# Mutating a nanobody against a phage gp6-like head-tail connector protein

The target is a phage gp6-like head-tail connector protein: MTDYAFYMTVYLGDSIPQEDFDRLAKRAEEQIARYKRIYRVDAPDANSENMAICAMADALYYFETAQNGGIVTSSSIGSVSSSQKTDAIDISPKAQAAELYRCACQYLDIYRGCSLC

The starting nanobody, numbered sequentially along its chain, is: QVQLVESGGGLAQAGGSLRLSCAASGRISSTLRVAWFRQPPGKEREFVAAGSLYGGRSYYADSVKGRFTISRDNAKNTVYLQMNSLKPEDTAVYYCAARDGHLSYSAEEYDYWGQGTQVTVSS

Predicted structure:
């Protein structure tokens, strides 16, 4: 199990408070288990899966903060004119799933059919 | 692709302050990490400070702890390095660098680099 000490000292995590880490890490672990049921997933190094868990936990925290109004989202700013454009964050379920997958692929080799992610 | 532009360098007196900016543009991910490195005259590039655009915690080299502080403006995708109590030893070209994923103290692990901004501290 990836713990907060690993997040702080190896991954050098900078976003997640200690009280939130275990639940987010568990959600990341469950998602990696889902990838493993669907795809071939290889860990190139001993720490690769733990690093992926940390990156995915960071992404989950990022989306939670955005949903709770801590970051500007497309739903929180309404219509945006071209002269006053801000970088609104897409928090749709599809965007979140894509970001989690991207984070996993930073550390894990995920083979979908014949191609590496 | 991420583009990084440093600004805010210049001349300062010992004991003075400067604030550097690193503006990131292009494809900014939720896991983009930004670090400040510096290259003193005739020396190799060395780690100064690091953090994410969206995170609250920052990491510092021992030589700058307590004097330098990272801050962020998420709306502008900008990371700042506030440099207080400047010393002549802080004279260097300061670079911002970025990578996706975890932070690193090693310059070789960063994929995107700015052009650098000169900081000169006179005694």
């Amino acid at each position: 199990m990836t713990d907060y000490a690993f997040y702080m000292t190896v991954y050098l995590g900078d976003s997640i408070p200690q009280e939130d880490f275990d639940r987010l890490a568990k959600r990341a672990e469950e998602q990696i288990a889902r990838y493993k049921r669907i795809y071939r997933v290889d860990a190139p190094d001993a720490n690769s899966e733990n690093m992926a868990i940390c990156a995915m936990a960071d992404a989950l925290y990022y989306f939670e903060t955005a949903q709770n109004g801590g970051i500007v989202t497309s739903s929180s700013i309404g219509s945006v004119s071209s002269s006053q454009k801000t970088d609104a964050i897409d928090i749709s379920p599809k965007a979140q799933a894509a970001e989690l997958y991207r984070c996993a692929c930073q550390y894990l080799d995920i083979y979908r059919g014949c191609s590496l992610c | 692709q991420v583009q990084l532009v440093e600004s805010g360098g210049g001349l300062a007196q010992a004991g003075g302050s400067l604030r550097l900016s690193c503006a990131a543009s292009g494809r900014i991910s939720s896991t983009l990490r930004v670090a400040w490195f510096r290259q003193p005259p005739g020396k190799e590039r060395e780690f100064v400070a690091a953090g994410s655009l969206y995170g609250g915690r920052s990491y510092y080299a021992d030589s700058v702890k307590g004097r330098f502080t990272i801050s962020r403006d998420n709306a502008k995708n900008t990371v700042y390095l506030q440099m207080n109590s400047l010393k002549p030893e802080d004279t260097a070209v300061y670079y911002c660098a970025a990578r996706d994923g975890h932070l690193s103290y090693s310059a070789e692990e960063y994929d995107y680099w700015g052009q650098g901004t000169q900081v000169t501290v006179s005694s």

All structures and outcomes here are computed predictions, and none has been tested in the laboratory.

## Asp100→Ser and Leu103→Ser

Both mutations fall in the nanobody's CDR3, where Asp100 forms a salt bridge with the target's Arg102 and Leu103 rests against the target's Leu12. Compared with the starting sequence, our first template, this design is predicted to bind worse. It cannot be placed reliably on the target, so its contacts are unknown. Serine offers neither a charge nor much greasy surface, and either loss could matter. The template stays.

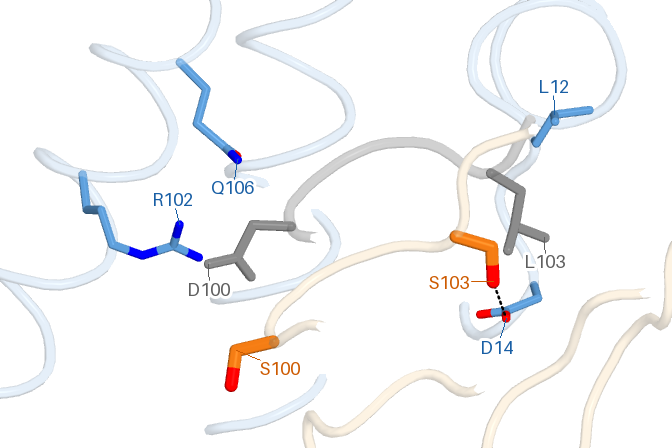
Asp100→Ser and Leu103→Ser near target Leu12, Asp14, Arg102 and Gln106, with old side chains gray, new ones orange and target residues blue. These views use one predicted model apiece and draw its polar contacts as dashes; the text goes by what most predictions agree on, which may be fewer bonds.

## Gly51→Lys

Gly51 in CDR2 only grazes the target's Asp14. With lysine here, predicted affinity falls, and the mutation is dropped. No dependable binding arrangement emerges. A positive charge near an aspartate looks attractive, but there may be no room for a long side chain where glycine has none.

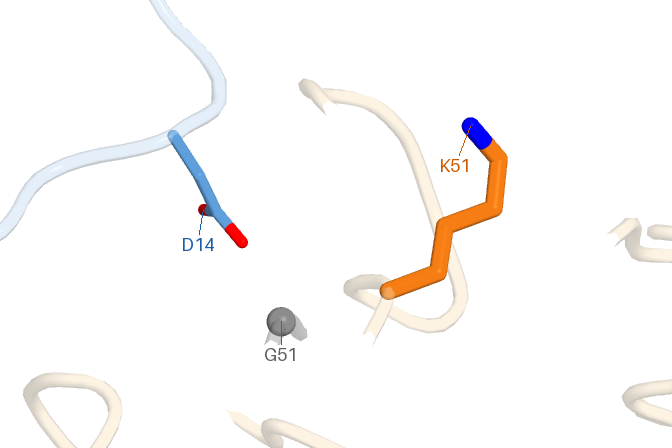
Gly51→Lys beside target Asp14.

## Tyr54→Val

Tyr54 in CDR2 lies against Tyr62 on a target helix. Substituting valine leaves predicted affinity about the same, so the template keeps tyrosine. Valine still reaches Tyr62, suggesting that this contact does not require a ring. The nanobody's Arg57 loses its hydrogen bonds to target Tyr4 and the Gly13 backbone, at no evident net cost.

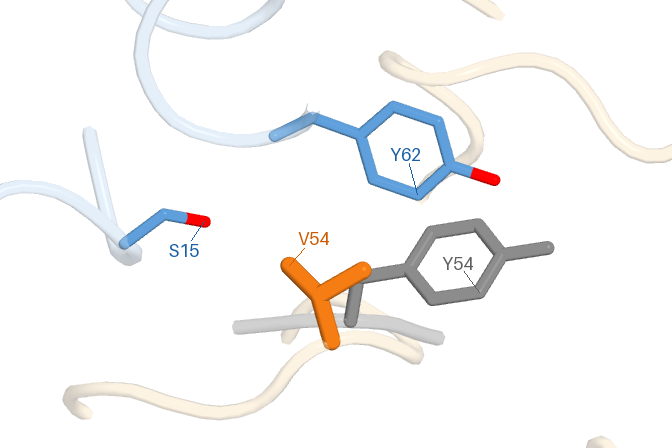
Tyr54→Val with target Ser15 and Tyr62.

## Ser106→Asp

Ser106 in CDR3 has no consistent contact with the target. The aspartate design is expected to bind about as well as the template and is not adopted. Aspartate finds no steady partner either, so its charge probably has little to attract or repel.

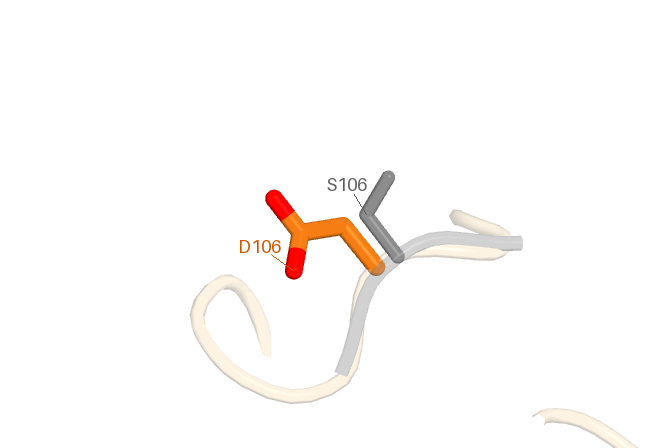
Ser106→Asp, with no target residue close enough to draw.

## Arg33→Met and Leu103→Ala

Arg33 in CDR1 hydrogen-bonds to the target's Tyr11 and forms salt bridges with its Asp14 and Asp58, while Leu103 in CDR3 contacts target Leu12. This design is expected to be a much weaker binder and is discarded. Its position on the target becomes uncertain. Methionine cannot form salt bridges and alanine offers little surface to Leu12, but the paired mutations do not reveal which matters more.

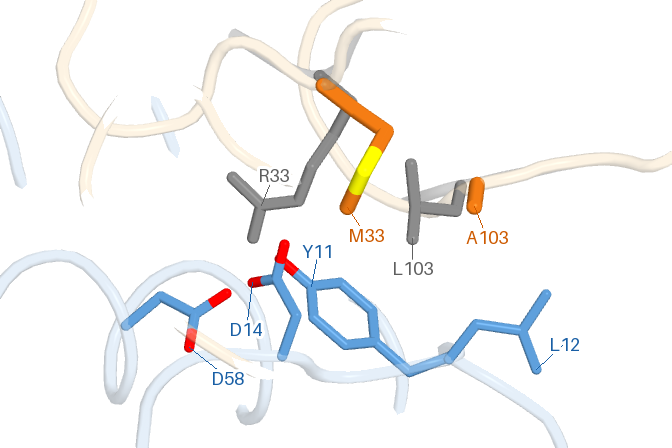
Arg33→Met and Leu103→Ala, laid onto the template's pose, with target Tyr11, Leu12, Asp14 and Asp58.

## Arg57→Tyr

Arg57 in CDR2 lies along the target's Met8 and Asp14 and hydrogen-bonds to Tyr4 and the Gly13 backbone. Its own backbone also bonds to that of Asp14. With tyrosine, the modelled interaction gets much weaker, so arginine stays. The design has no trustworthy docked structure. A rigid, neutral ring probably cannot follow the path of arginine's flexible chain or replace its charged tip.

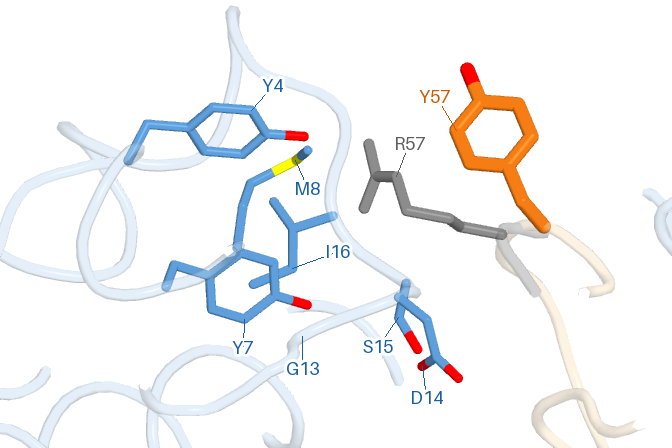
Arg57→Tyr among target residues including Tyr4, Met8, Gly13 and Asp14.

## Ser30→Tyr

Ser30 in CDR1 touches the target's Tyr62 and Glu99, hydrogen-bonding to Glu99 through both backbone and side chain. Tyrosine is expected to enhance affinity greatly, and this design becomes the template.

Tyr30 keeps both neighbours and a hydrogen bond to Glu99, and it also reaches target Ala59. The ring likely covers more of this helical surface while still satisfying the acid. That apparently outweighs the loss of hydrogen bonds from nanobody Thr31 to target Arg102 and from the nanobody's His102 backbone to target Tyr107.

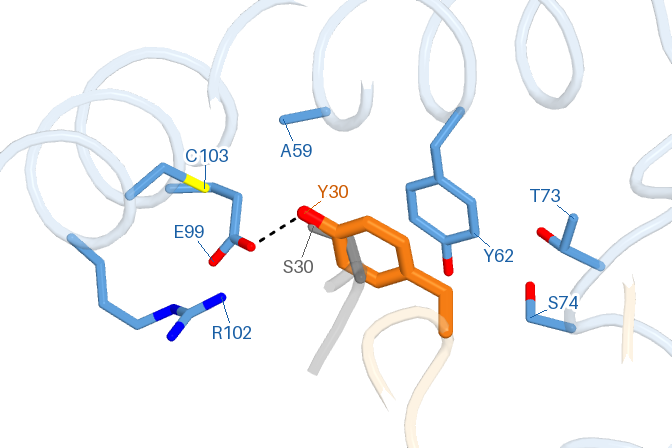
Ser30→Tyr among target residues including Ala59, Tyr62 and Glu99.

## Arg57→Lys and Tyr59→Trp

In the new template's CDR2, Arg57 contacts the target's Met8 and Asp14 and bonds backbone to backbone with Asp14. Tyr59 leans on target Leu12 and Gly13 and hydrogen-bonds to the backbones of Met8 and Gly13. Predicted affinity falls, and neither mutation is kept.

The nanobody shifts on the target. Lys57 still meets Met8 and Asp14, and Trp59 covers Leu12, Gly13 and Asp14, but the backbone hydrogen bonds at both positions are gone. Either mutation could have disturbed the close fit along this target loop.

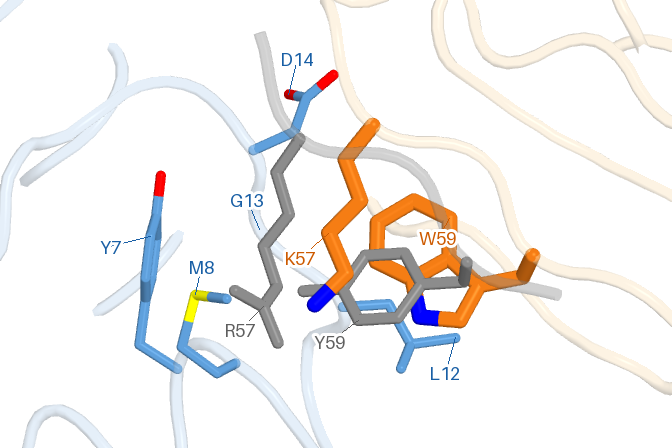
Arg57→Lys and Tyr59→Trp with target Tyr7, Met8, Leu12, Gly13 and Asp14.

## Gly56→Phe and Asp100→Glu

Gly56 in CDR2 makes a backbone hydrogen bond with the backbone of target Asp14. Asp100 in CDR3 now merely brushes target Gln106. The design is predicted to bind better, and both mutations enter the template.

Phe56 preserves the backbone bond and lays its ring along target Asp14, Ser15, Ile16 and Pro17, whereas Glu100 remains at the fringe of Gln106. The nanobody also gains a hydrogen bond from Arg33 to target Tyr11 and a salt bridge from framework Arg72 to Asp14. Covering the loop is a plausible source of the gain, although neither mutation is tried alone.

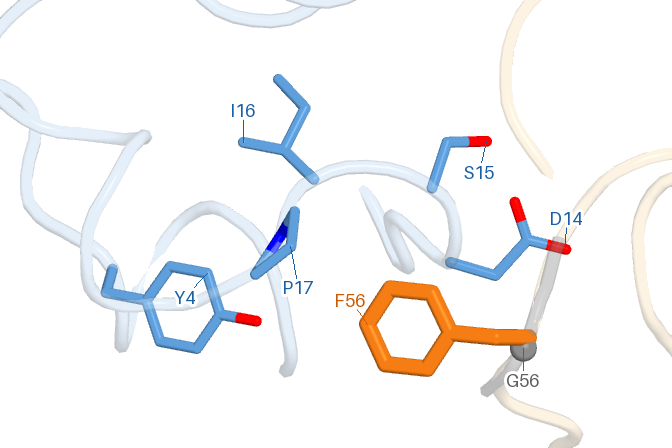
Gly56→Phe with target Tyr4, Asp14, Ser15, Ile16 and Pro17.

## Tyr30→Val and Ser52→Ile

Tyr30 in CDR1 spans the target's Ala59, Tyr62 and Glu99, with a hydrogen bond to Glu99. Ser52 in CDR2 hydrogen-bonds to target Asp14 through backbone and side chain. Together these mutations are expected to reduce affinity sharply, so the template stands.

Val30 reaches only Tyr62, and Ile52 hardly meets Asp14. Nanobody Arg57 loses its bonds to target Tyr4 and the Asp14 backbone. Nanobody Arg33 turns from Tyr11 to Asp14, and Tyr54 picks up target Ile71. Both mutations remove a hydroxyl from beside a target acid, so both may contribute.

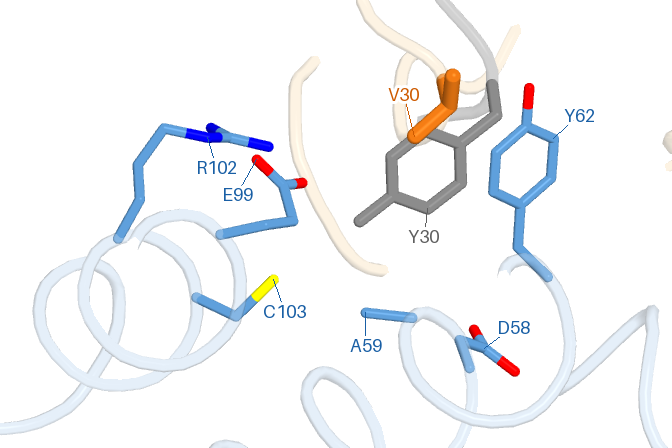
Tyr30→Val among target residues including Ala59, Tyr62 and Glu99.

## Tyr59→Phe

Tyr59 in CDR2 sits against the target's Leu12 and Gly13 and hydrogen-bonds to the Met8 and Gly13 backbones. Removing its hydroxyl makes little difference to the modelled interaction, and tyrosine is retained. Phe59 gives up those bonds but touches Leu12, Gly13 and Asp14. The ring seems to matter more than the hydroxyl, perhaps because a hydrogen bond across an interface often just replaces one to water.

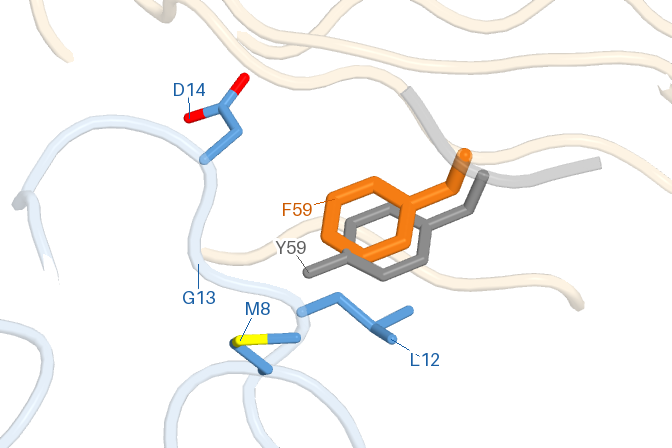
Tyr59→Phe with target Met8, Leu12, Gly13 and Asp14.

## Arg33→Gly

Arg33 in CDR1 currently hydrogen-bonds to the target's Tyr11 and pairs with its Asp58. Predicted affinity is essentially unchanged with glycine, and the template keeps arginine. Gly33 makes no lasting contact, so even a convincing salt bridge can be dispensable. This casts some suspicion on Leu103→Ala in the earlier pairing with Arg33→Met, though both the template and the replacement at position 33 differ.

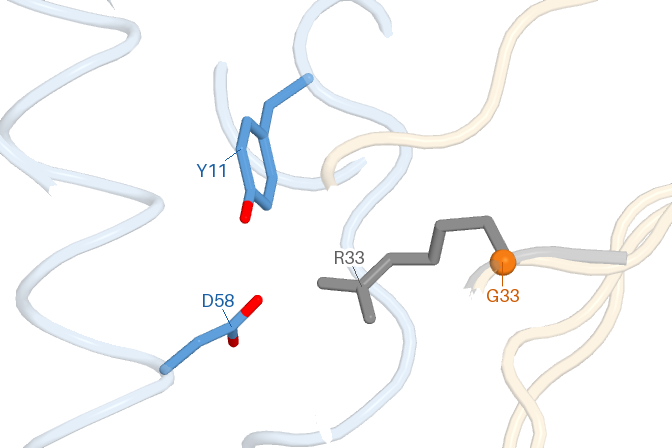
Arg33→Gly with target Tyr11 and Asp58.

## Leu103→Ile

Leu103 in CDR3 makes a hydrophobic contact with the target's Leu12. The isoleucine design is expected to be a stronger binder and takes over as the template. Ile103 touches the same residue, so the contacts do not explain the gain. Isoleucine branches closer to the backbone, which might fit Leu12 more snugly or steady CDR3.

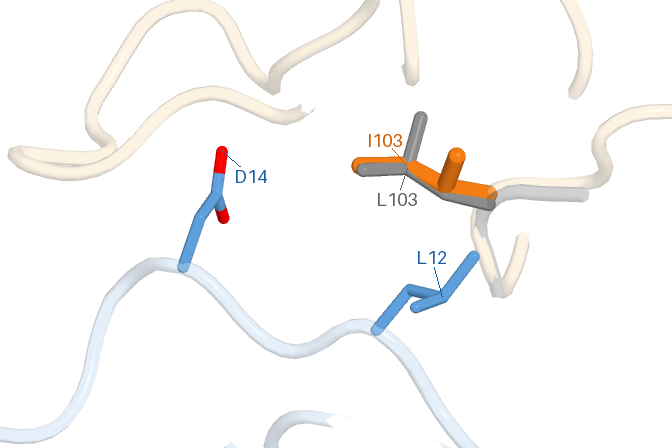
Leu103→Ile with target Leu12 and Asp14.

## Gly55→Ala

Gly55 in CDR2 skims the target's Asp14 and Ser15. Adding a methyl group weakens the modelled interaction, so glycine remains.

Ala55 presses against Asp14 and the nanobody moves. Its Arg33 leaves target Tyr11 for Asp14 and Ser15, its Arg72 loses the salt bridge to Asp14, and its His102 no longer nestles against target Tyr107. Glycine may be needed for close approach, or for a backbone shape that alanine adopts less easily.

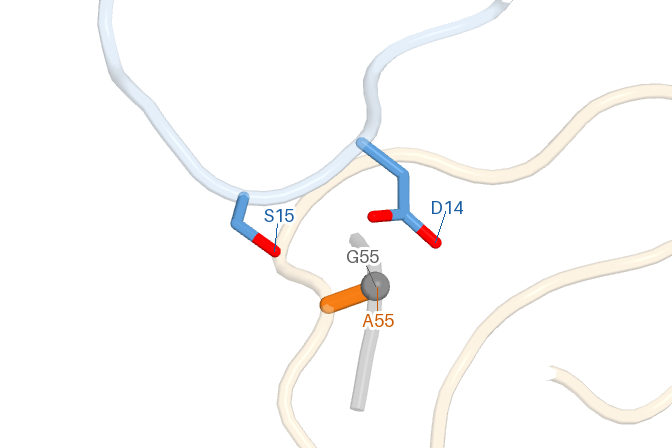
Gly55→Ala with target Asp14 and Ser15.

## Tyr105→Ile

Tyr105 in CDR3 joins Ile103 against the target's Leu12. With isoleucine at 105, the nanobody is predicted to bind worse, and the mutation is set aside. Ile105 has no stable contact with the target. It is hydrophobic, but probably too short to reach Leu12 from this position.

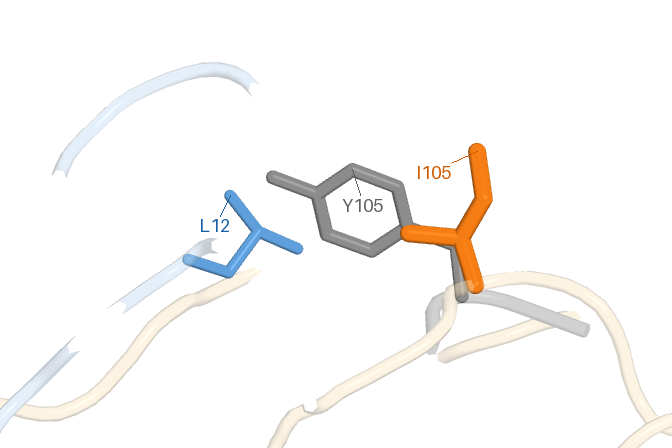
Tyr105→Ile with target Leu12.

## Tyr30→Ala

Tyr30 in CDR1 covers the target's Ala59, Tyr62 and Glu99 and hydrogen-bonds to Glu99. Trimming it to alanine is expected to reduce affinity, so tyrosine stays.

Ala30 retains only Tyr62. The nanobody settles differently, with its Ser29 and Thr31 hydrogen-bonding to target Arg102, and Thr31 also to Gln106. These bonds apparently cannot replace the tyrosine, which fits the less favorable predictions for the serine and valine designs at this position.

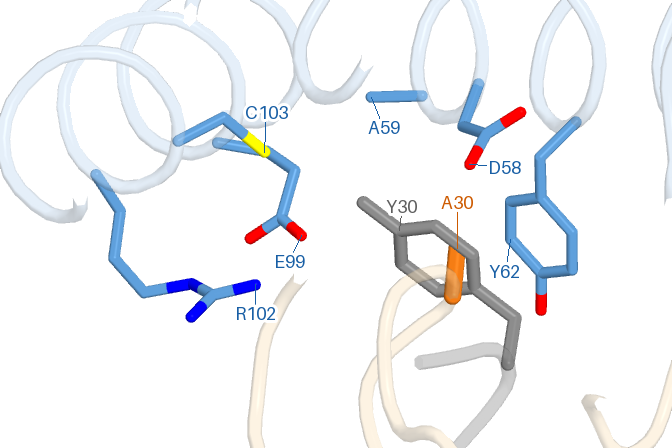
Tyr30→Ala among target residues including Ala59, Tyr62, Glu99 and Arg102.

## Thr31→Leu

Thr31 in CDR1 has only glancing contact with the target's Glu99 and Arg102. Predicted affinity falls steeply with leucine, and the template is unchanged. Leu31 is just as peripheral, but the nanobody changes position. The contacts offer no clear explanation. A larger, greasy side chain may suit these charged neighbours poorly, or may alter the CDR1 shape that presents Tyr30.

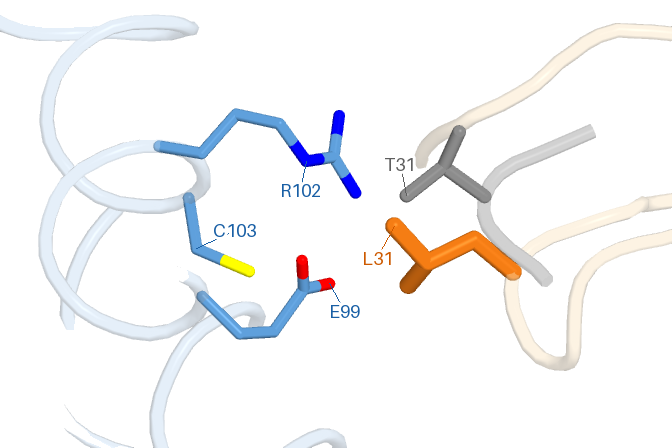
Thr31→Leu with target Glu99, Arg102 and Cys103.

## Ile103→Trp

Ile103 in CDR3 rests on the target's Leu12. The tryptophan design is expected to be a far weaker binder and is not kept.

Trp103 still touches Leu12 and adds a hydrogen bond to its backbone, but the nanobody is displaced. Its Tyr105 loses Leu12, its Arg72 loses target Asp14, and its Arg33 trades Tyr11 for Asp14. The large ring system probably overfills a site better matched to isoleucine.

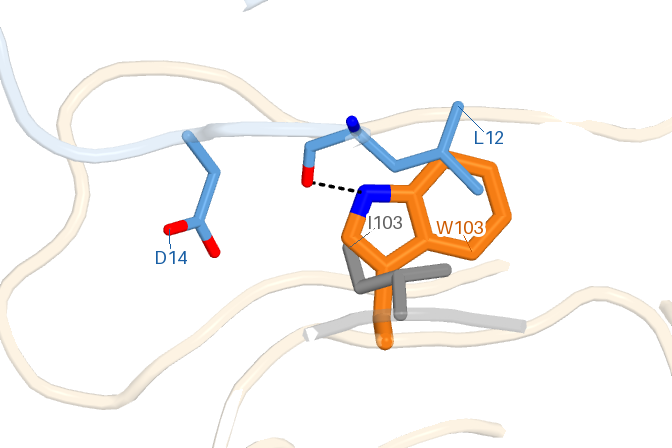
Ile103→Trp with target Leu12 and Asp14.

## The resulting design and what the target favors

The best design carries Ser30→Tyr, Gly56→Phe, Asp100→Glu and Leu103→Ile. It is predicted to bind far better than the starting nanobody, and its interface is modelled with confidence.

Its sequence is: QVQLVESGGGLAQAGGSLRLSCAASGRISYTLRVAWFRQPPGKEREFVAAGSLYGFRSYYADSVKGRFTISRDNAKNTVYLQMNSLKPEDTAVYYCAAREGHISYSAEEYDYWGQGTQVTVSS

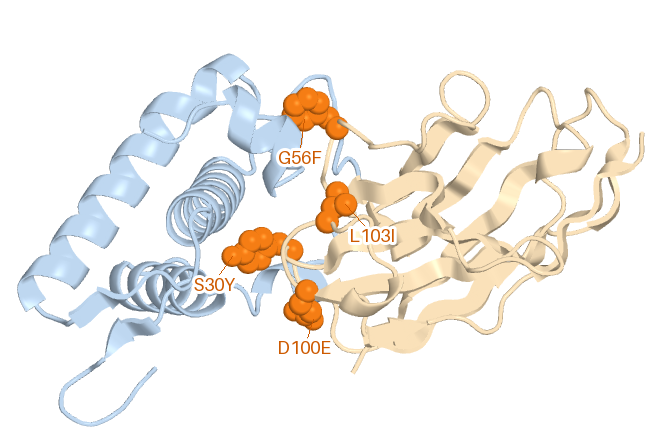
The final complex, with the target pale blue, the nanobody pale orange and side chains that differ from the start as orange spheres.

On the target's helices, the predictions favor tyrosine at nanobody position 30, with a ring to cover Ala59 and Tyr62 and a hydroxyl suited to Glu99. The nanobody's His102 also contacts target Tyr11, Met51 and Tyr107, though it is never mutated.

Along the target loop from Leu12 to Pro17, they favor a close fit. Target Asp14 is held by the nanobody's Ser52, Arg72 and the backbones of residues 56 and 57. Arginine is preferred at 57, tyrosine or phenylalanine serves at 59, and phenylalanine at 56 is favored in combination with Glu100. Target Leu12 is best met by a medium-sized, branched isoleucine at 103 and the longer reach of tyrosine at 105.

The predictions tolerate the mutations Arg33→Gly, Tyr54→Val and Ser106→Asp. They argue against shrinking Tyr30 or Tyr105, replacing Arg57 with tyrosine, and adding bulk at nanobody positions 31, 51, 55 or 103, even where the original residue seems to do little.